# Reading an antibody interface on the sulfite reductase hemoprotein

Target, from the gammaproteobacterial sulfite reductase (NADPH) hemoprotein beta-component: MWQSHVAEVGLVGKAPDRYNLHLGGNKEGTRVPKMYKENISSAQILEELDLLVEQWSQDRKADEAFGDFVIRAGVVPEVLVSKRDFHA

Starting antibody Fv: VH: EVQLVQSGAEVKKPGDSLKISCKGSGYTFSAYIIGWVRQKPGKGLEWMGIIDAGDSDTRYSPSSLGQVSISVDKSISTAYLQWSSLKASDTAMYYCARILTLYYNGRPSQIFKYWGQGTLVTVSS VL: QSVLTQPPSVSAAPGQKVTISCSGSNSNIGSNGVSWYQQLPETAPKLLIYENHIRRSGIPDRFSGSKSGTSATLGITGLQTGDEADYYCGTYDSSQGGYVFGTGTKVTVL

Predicted complex (target, then binder):
Amino acid sequence: MWQSHVAEVGLVGKAPDRYNLHLGGNKEGTRVPKMYKENISSAQILEELDLLVEQWSQDRKADEAFGDFVIRAGVVPEVLVSKRDFHA
Amino acid sequence: EVQLVQSGAEVKKPGDSLKISCKGSGYTFSAYIIGWVRQKPGKGLEWMGIIDAGDSDTRYSPSSLGQVSISVDKSISTAYLQWSSLKASDTAMYYCARILTLYYNGRPSQIFKYWGQGTLVTVSS
Amino acid sequence: QSVLTQPPSVSAAPGQKVTISCSGSNSNIGSNGVSWYQQLPETAPKLLIYENHIRRSGIPDRFSGSKSGTSATLGITGLQTGDEADYYCGTYDSSQGGYVFGTGTKVTVL
Repeated sequence: MWQSHVAEVGLVGKAPDRYNLHLGGNKEGTRVPKMYKENISSAQILEELDLLVEQWSQDRKADEAFGDFVIRAGVVPEVLVSKRDFHA
Repeated sequence: EVQLVQSGAEVKKPGDSLKISCKGSGYTFSAYIIGWVRQKPGKGLEWMGIIDAGDSDTRYSPSSLGQVSISVDKSISTAYLQWSSLKASDTAMYYCARILTLYYNGRPSQIFKYWGQGTLVTVSS
Repeated sequence: QSVLTQPPSVSAAPGQKVTISCSGSNSNIGSNGVSWYQQLPETAPKLLIYENHIRRSGIPDRFSGSKSGTSATLGITGLQTGDEADYYCGTYDSSQGGYVFGTGTKVTVL
């Protein structure tokens, strides 16, 4: 299994079928993706990306890359926090 | 595929206890939040509360706090809504829903993407 | 208790447009993304739109959403008999510390 640093999206394996999902990189590789969600399965990742691509496809500016979009739209916050923020 | 399958319809009397269930399949149950939504006859949707299926952290609406109990059993991927003493005003359709948290402008937001089929609870003398 | 106010009903002929308003406050619509749910007769609600205007996959573009200030709007163009349903807005309300749904709107196709 190879880990692709597709520059805009990164996966860091934690355990069998457990990954940290990173977003907000650029295609040039000069902006490193930031951790968005941790310890999620491949099925969860696909669902997360499906929703993010829906947002990007409908809300992108002309020629805006996915990585730039998730930064501009505030999908990847300045400081990532746990899902507990939803409860606070 | 993600499914939420709820327990069957209930006909009860005031004062009865009741525990209804919502079984999740097709996903990692402990990784998501389950919400409960009430719909009284002829009325709209009313949020009752949520539970994090991973750590059982629970939050209730003001109208539900102290009136019902929300819980999970991770070993069988099931969430519960429970009354110790039903009232006639508890007559309603009860939905569970799996919630996904998204971030928008640095704030978390809930979306209710997957819904159970509903459990009709009728409480009458 | 916080509530999002919607008209009880709207109606139009097939092929026409309806709009459904959802009125709230700064603590809910004014600060947070709005979702729209369709409830067909005798069925569970279904997510149509989230984050004010983002359509779920499979939802036709004749459904549209928008938000201005503390109000949100769902538009349905090319109205079809299959669109007869109840429609609910929903969003997080920071003053209540939880989610809130609108009062609901019945769409009737004449």

The site is largely helical, with acidic E47, E48, D50, E54 and D59 around hydrophobic L51. It also takes in strand residues Y36 and K37 and a loop around V75. Numbering runs sequentially along each chain, not by an antibody scheme.

All structures and outcomes here are computed predictions, untested by experiment. Each mutant is compared with the parent, the best design so far. Residues labelled heavy-chain or light-chain belong to the antibody.

## Mutant 1

Q: Heavy-chain Y to P at position 103 and P to I at position 108: tighter, looser or the same binding?

A: Far looser, by prediction. In this CDR-H3 loop, heavy-chain Y103 rests against target Y36, while heavy-chain P108 has no lasting contact. The mutant finds no reliable pose. Moving a proline could reshape the loop, but neither edit is isolated.

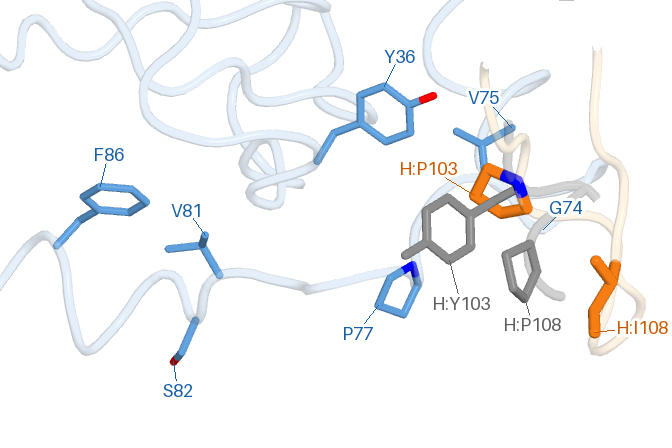
Heavy-chain Y to P at position 103 and P to I at position 108 near target Y36 and V75, with old side chains gray, new ones orange and target residues blue. Dashes in these pictures mark polar contacts in a single prediction; the discussion ignores those that don't recur across predictions.

## Mutant 2

Q: Is heavy-chain G to D at position 106, with light-chain Y to F at position 50, a gain, a loss or neutral?

A: A large predicted loss, with no dependable pose. Heavy-chain G106 makes a backbone hydrogen bond with target G74, where aspartate may fit poorly. Light-chain Y50, in the framework, hydrogen-bonds to target E54 and the L51 backbone, and phenylalanine lacks its hydroxyl. Either edit could be responsible.

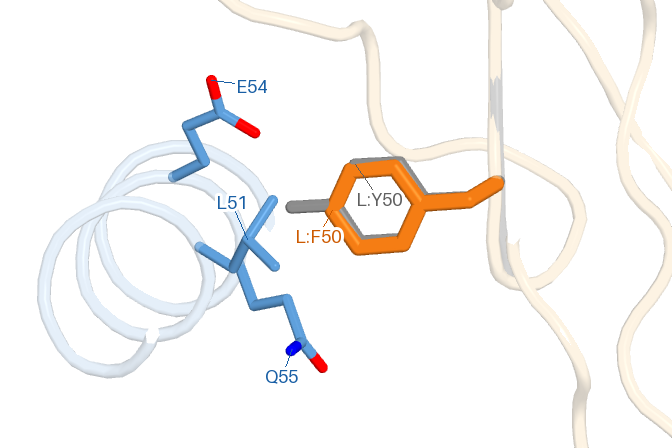
Light-chain Y to F at position 50, overlaid on the parent's pose near target L51, E54 and Q55.

## Mutant 3

Q: How do heavy-chain Y to S at position 103 and light-chain I to P at position 54 affect complex formation?

A: It is predicted to be strongly disfavoured. Serine removes the ring lying against target Y36. Proline may distort CDR-L2, where light-chain I54 touches target E54, Q55 and Q58. No convincing pose remains to separate these effects.

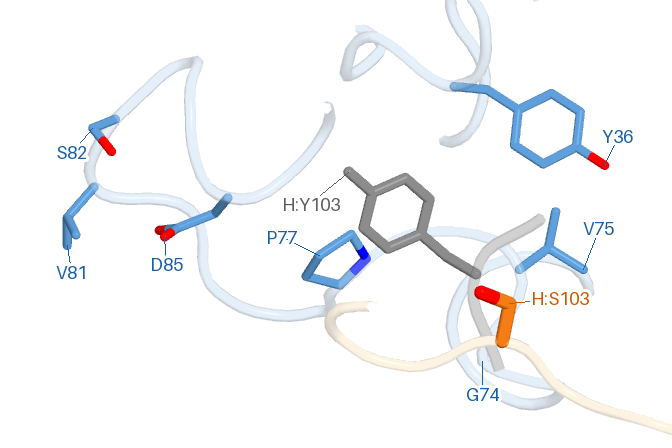
Heavy-chain Y to S at position 103 near target Y36 and V75.

## Mutant 4

Q: Would you expect heavy-chain Y to Q at position 103 and Q to V at position 110 to destabilise the complex?

A: Yes, severely, in the model, and its placement becomes uncertain. Glutamine replaces the ring beside target Y36. Heavy-chain Q110 has no persistent contact, though a branched valine there might alter the loop's shape.

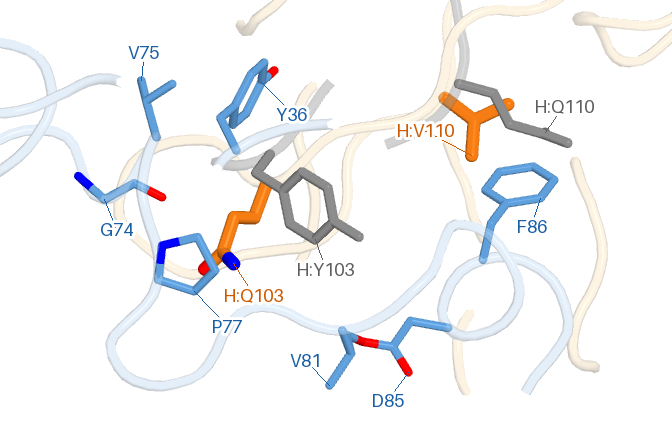
Heavy-chain Y to Q at position 103 and Q to V at position 110, overlaid on the parent's pose near target Y36 and V75.

## Mutant 5

Q: Do heavy-chain Y to N at position 103 and Y to K at position 114 help or harm binding?

A: They harm predicted binding greatly. The parent's tyrosines lie against target Y36 and graze target E47, respectively. Lysine might seem suited to that acid, yet the pair yields no trustworthy pose.

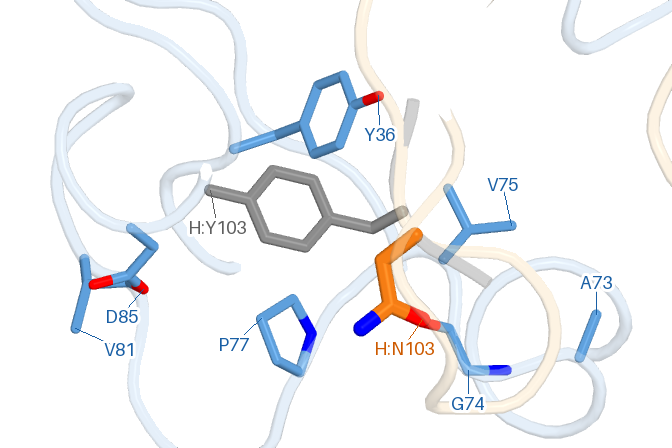
Heavy-chain Y to N at position 103, overlaid on the parent's pose near target Y36 and V75.

## Mutant 6

Q: Is binding lost with heavy-chain L to F at position 100 and I to L at position 111?

A: No, it is predicted to stay about the same. Phenylalanine keeps leucine's contact with target L51 and also reaches E47 and E48, while heavy-chain position 111 still has no regular contact. Touching more residues brings no evident benefit, so the parent stays.

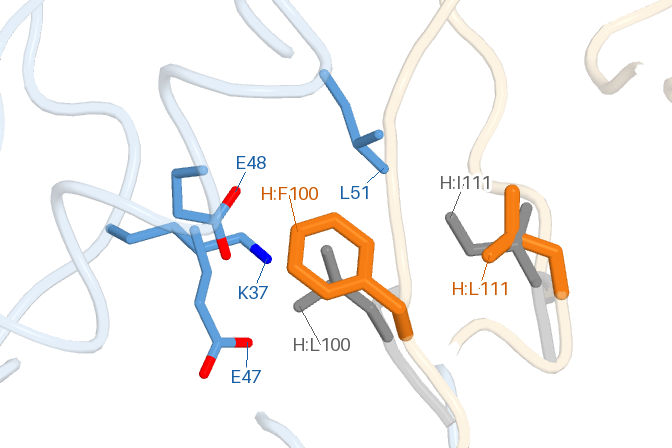
Heavy-chain L to F at position 100 and I to L at position 111 near target E47, E48 and L51.

## Mutant 7

Q: What is your verdict on heavy-chain K to Q at position 113 with light-chain H to N at position 53?

A: Looser predicted binding, without a settled pose. Neutral glutamine cannot keep the salt bridge from heavy-chain K113 to target E47, a plausible cost. Light-chain H53, which hydrogen-bonds to target D59, changes too, so the cause is unresolved.

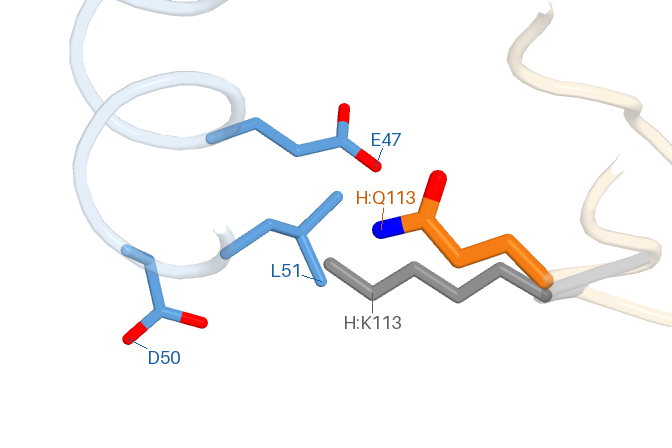
Heavy-chain K to Q at position 113, overlaid on the parent's pose near target E47, D50 and L51.

## Mutant 8

Q: Would you label light-chain I to T at position 54 a gain, a loss or neutral?

A: A predicted gain. Threonine keeps contact with target E54 and Q55 but gives up Q58. A smaller, polar side chain may suit this polar helix surface better.

CDR-H3 also rearranges its contacts. Heavy-chain Y103 gains a backbone hydrogen bond to target Y36, and heavy-chain Y104 hydrogen-bonds to target Q55 and meets V75. Heavy-chain N105 and G106 lose their backbone bonds to target A73 and G74. This mutant becomes the parent.

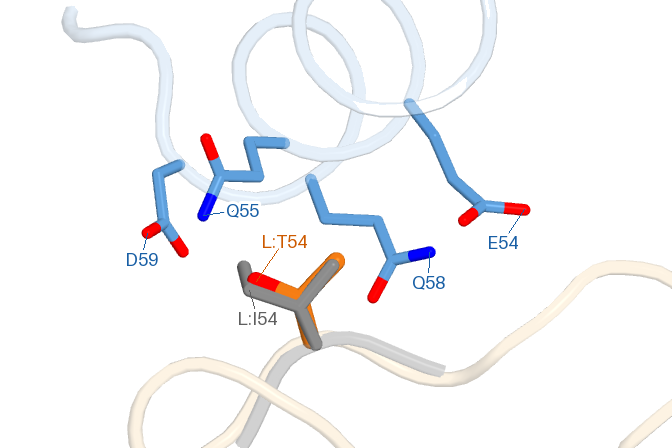
Light-chain I to T at position 54 near target E54, Q55 and Q58.

## Mutant 9

Q: What do you predict for complex formation with heavy-chain Y to H at position 103 and Y to G at position 104?

A: It is predicted to be disfavoured. Histidine keeps the backbone bond to target Y36, packing there instead of against K37. Glycine loses tyrosine's hydrogen bond to target Q55 and its packing on Q55, A73 and V75, merely brushing G74 and V75. That missing side chain is the likelier cause, though it is not tested alone.

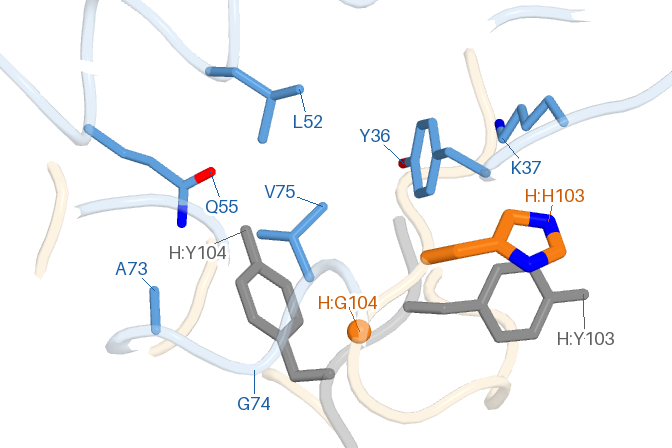
Heavy-chain Y to H at position 103 and Y to G at position 104 near target Y36, Q55 and V75.

## Mutant 10

Q: Would heavy-chain L to F at position 100 and light-chain H to L at position 53 destabilise the complex?

A: No, predicted stability is about the same. Phenylalanine adds target E48 to its contacts with E47 and L51. The new leucine still touches target D59 but cannot hydrogen-bond to it. That bond seems dispensable, unless the edits offset each other. Neither is kept.

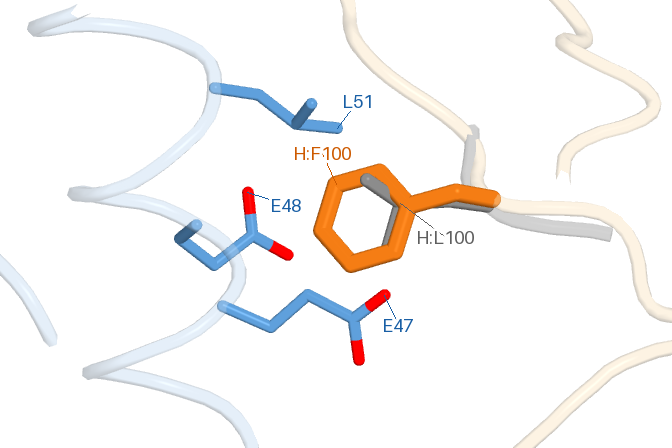
Heavy-chain L to F at position 100 near target E47, E48 and L51.

## Mutant 11

Q: Plainly, do heavy-chain L to K at position 102 and light-chain R to L at position 55 help or harm?

A: They do great harm to modelled binding, leaving no credible pose. Heavy-chain L102 sits against target L51, a hydrophobic contact probably ill suited to a charge. Light-chain R55 bonds to target Q58 through its backbone, so its side chain's role is unclear.

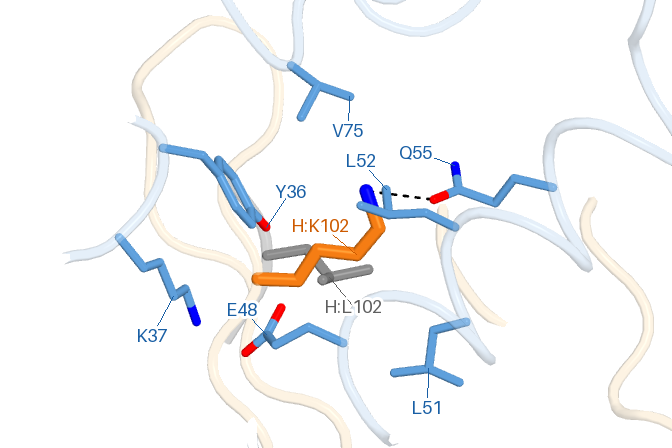
Heavy-chain L to K at position 102 near target E48, L51 and L52.

## Mutant 12

Q: Is binding lost with light-chain Y to I at position 50 and R to S at position 55?

A: Yes, predicted binding falls sharply and the pose is unresolved. Isoleucine lacks both the ring covering target L51, E54 and Q55 and the hydrogen-bonding hydroxyl. Serine could in principle keep the backbone bond to target Q58, but may also contribute to the drop.

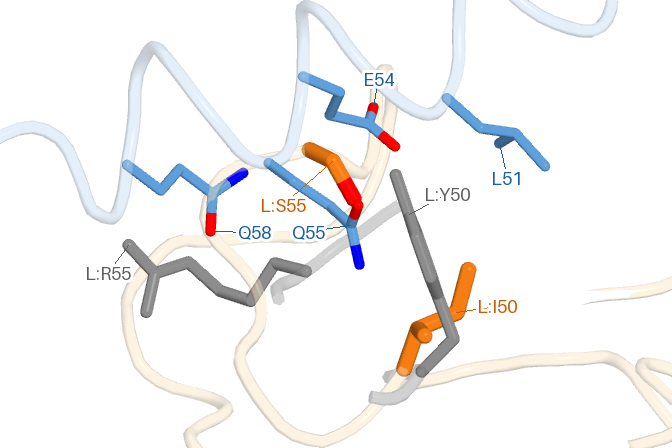
Light-chain Y to I at position 50 and R to S at position 55, overlaid on the parent's pose near target L51, E54, Q55 and Q58.

## Mutant 13

Q: Heavy-chain K to T at position 113 and light-chain R to Y at position 55: tighter, looser or the same?

A: Far looser, by prediction, with no secure pose. Threonine cannot form the salt bridge to target E47, and tyrosine replaces the arginine whose backbone meets target Q58. Both edits remove positive charge, which plausibly matters against an acidic helix.

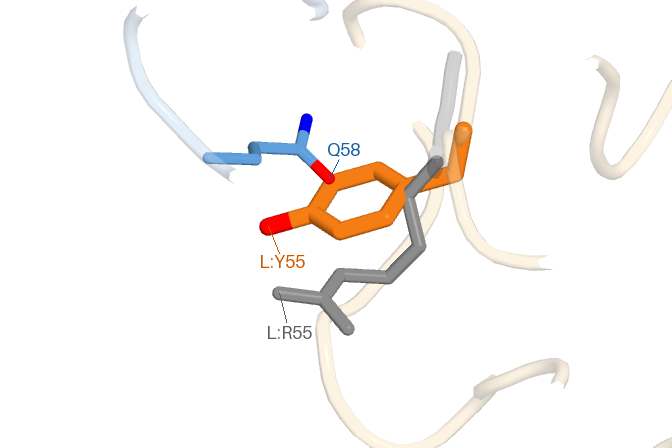
Light-chain R to Y at position 55, overlaid on the parent's pose near target Q58.

## Mutant 14

Q: Is heavy-chain Y to N at position 103, alone, a gain, a loss or neutral?

A: A large predicted loss, with no reliable pose. The tyrosine lies against target K37 and bonds through its backbone to Y36. Asparagine could keep that bond, so lost packing or a changed loop shape may matter in this parent.

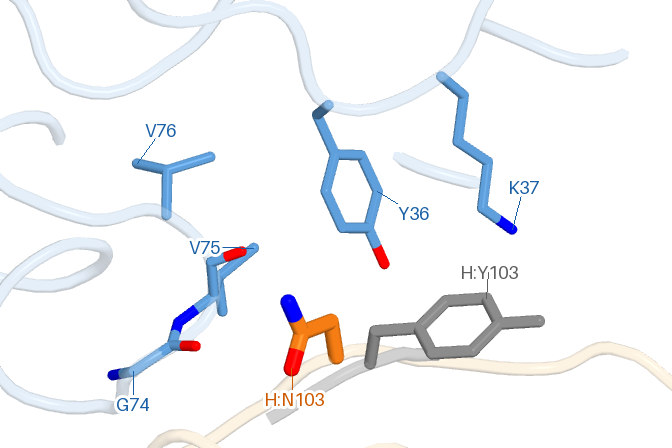
Heavy-chain Y to N at position 103, overlaid on the parent's pose near target Y36 and K37.

## Mutant 15

Q: How does complex formation respond to heavy-chain Y to F at position 32 and K to R at position 113?

A: It is predicted to be favoured. In CDR-H1, phenylalanine gives up the hydrogen bond to target E47 but packs against A43, Q44 and E47, where tyrosine packs only against Q44. Arginine bridges both target E47 and D50, whereas lysine reaches only E47; its broad charged tip probably suits the paired acids. Heavy-chain L100 and L102 also gain contact with target E48. The edits share the credit and both enter the new parent.

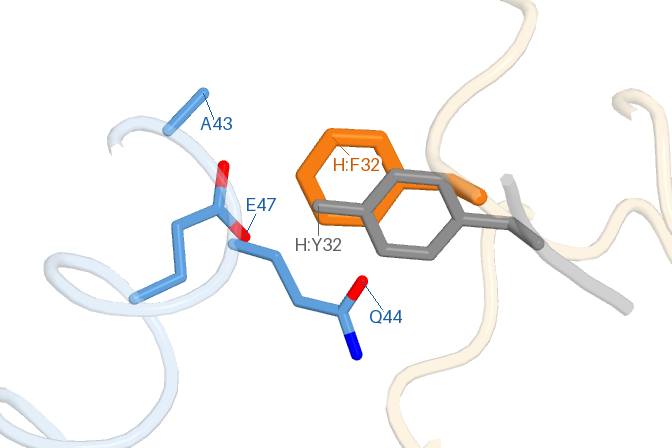
Heavy-chain Y to F at position 32 near target A43, Q44 and E47.

## Mutant 16

Q: Would you expect heavy-chain F to W at position 32 and light-chain Y to L at position 50 to destabilise the complex?

A: Yes, greatly, in the model, which gives no firm pose. Tryptophan may crowd target A43, Q44 and E47. Leucine cannot reproduce tyrosine's hydrogen bonds to target L51 and E54. Either could explain the result.

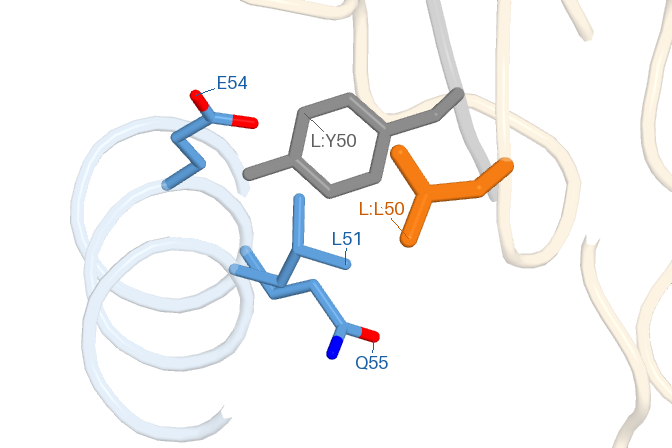
Light-chain Y to L at position 50 near target L51, E54 and Q55.

## Mutant 17

Q: Do heavy-chain L to V at position 100 and Y to N at position 103 help or harm?

A: They help predicted binding, and both are kept. Valine retains target E47 and L51 but releases E48. Asparagine keeps the backbone bond to target Y36 and packs there instead of against K37. Heavy-chain N105 gains a backbone bond with target V75, and heavy-chain Y104 trades packing on target Q55 for G74. Heavy-chain R113 now also packs against target E47, while light-chain R56 leaves target L51.

The same asparagine fares very poorly in mutant 14, so context matters. The smaller valine or the edits from mutant 15 may let the loop settle differently, but the contacts do not show which.

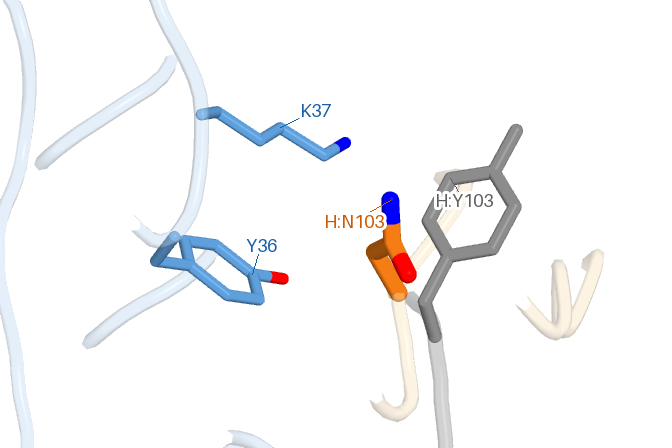
Heavy-chain Y to N at position 103 near target Y36 and K37.

## What this target wants

Mutant 17 is the best design overall: VH: EVQLVQSGAEVKKPGDSLKISCKGSGYTFSAFIIGWVRQKPGKGLEWMGIIDAGDSDTRYSPSSLGQVSISVDKSISTAYLQWSSLKASDTAMYYCARIVTLNYNGRPSQIFRYWGQGTLVTVSS VL: QSVLTQPPSVSAAPGQKVTISCSGSNSNIGSNGVSWYQQLPETAPKLLIYENHTRRSGIPDRFSGSKSGTSATLGITGLQTGDEADYYCGTYDSSQGGYVFGTGTKVTVL

It carries heavy-chain F32, V100, N103 and R113 and light-chain T54. Predicted binding is far better than at the start, though the interface is modelled with only moderate confidence.

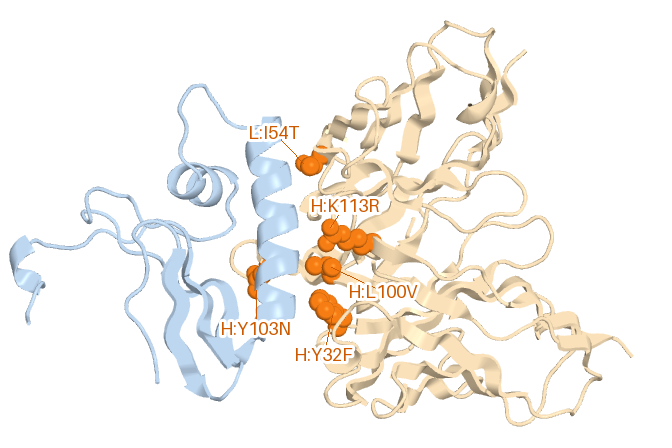
The final complex, with the target pale blue, the binder pale orange and side chains that differ from the start as orange spheres.

The predictions favor positive charge facing the acidic helix: heavy-chain R98 and R113 at target E47, and heavy-chain R113 and light-chain R56 at D50, with the latter also reaching E54. They favor hydrophobic heavy-chain residues at positions 100 and 102 over target L51, phenylalanine at heavy-chain 32, and small, polar threonine at light-chain 54. Light-chain Y50 and heavy-chain Y104 combine ring packing with hydrogen bonds, while the CDR-H3 backbone holds target Y36, K37, G74 and V75.

The predictions argue against removing either tyrosine, neutralising heavy-chain 113, charging heavy-chain 102 or replacing light-chain R55, though each warning rests on paired edits. Extra bulk at heavy-chain 100 shows no benefit, and heavy-chain 103 needs judging afresh in each parent.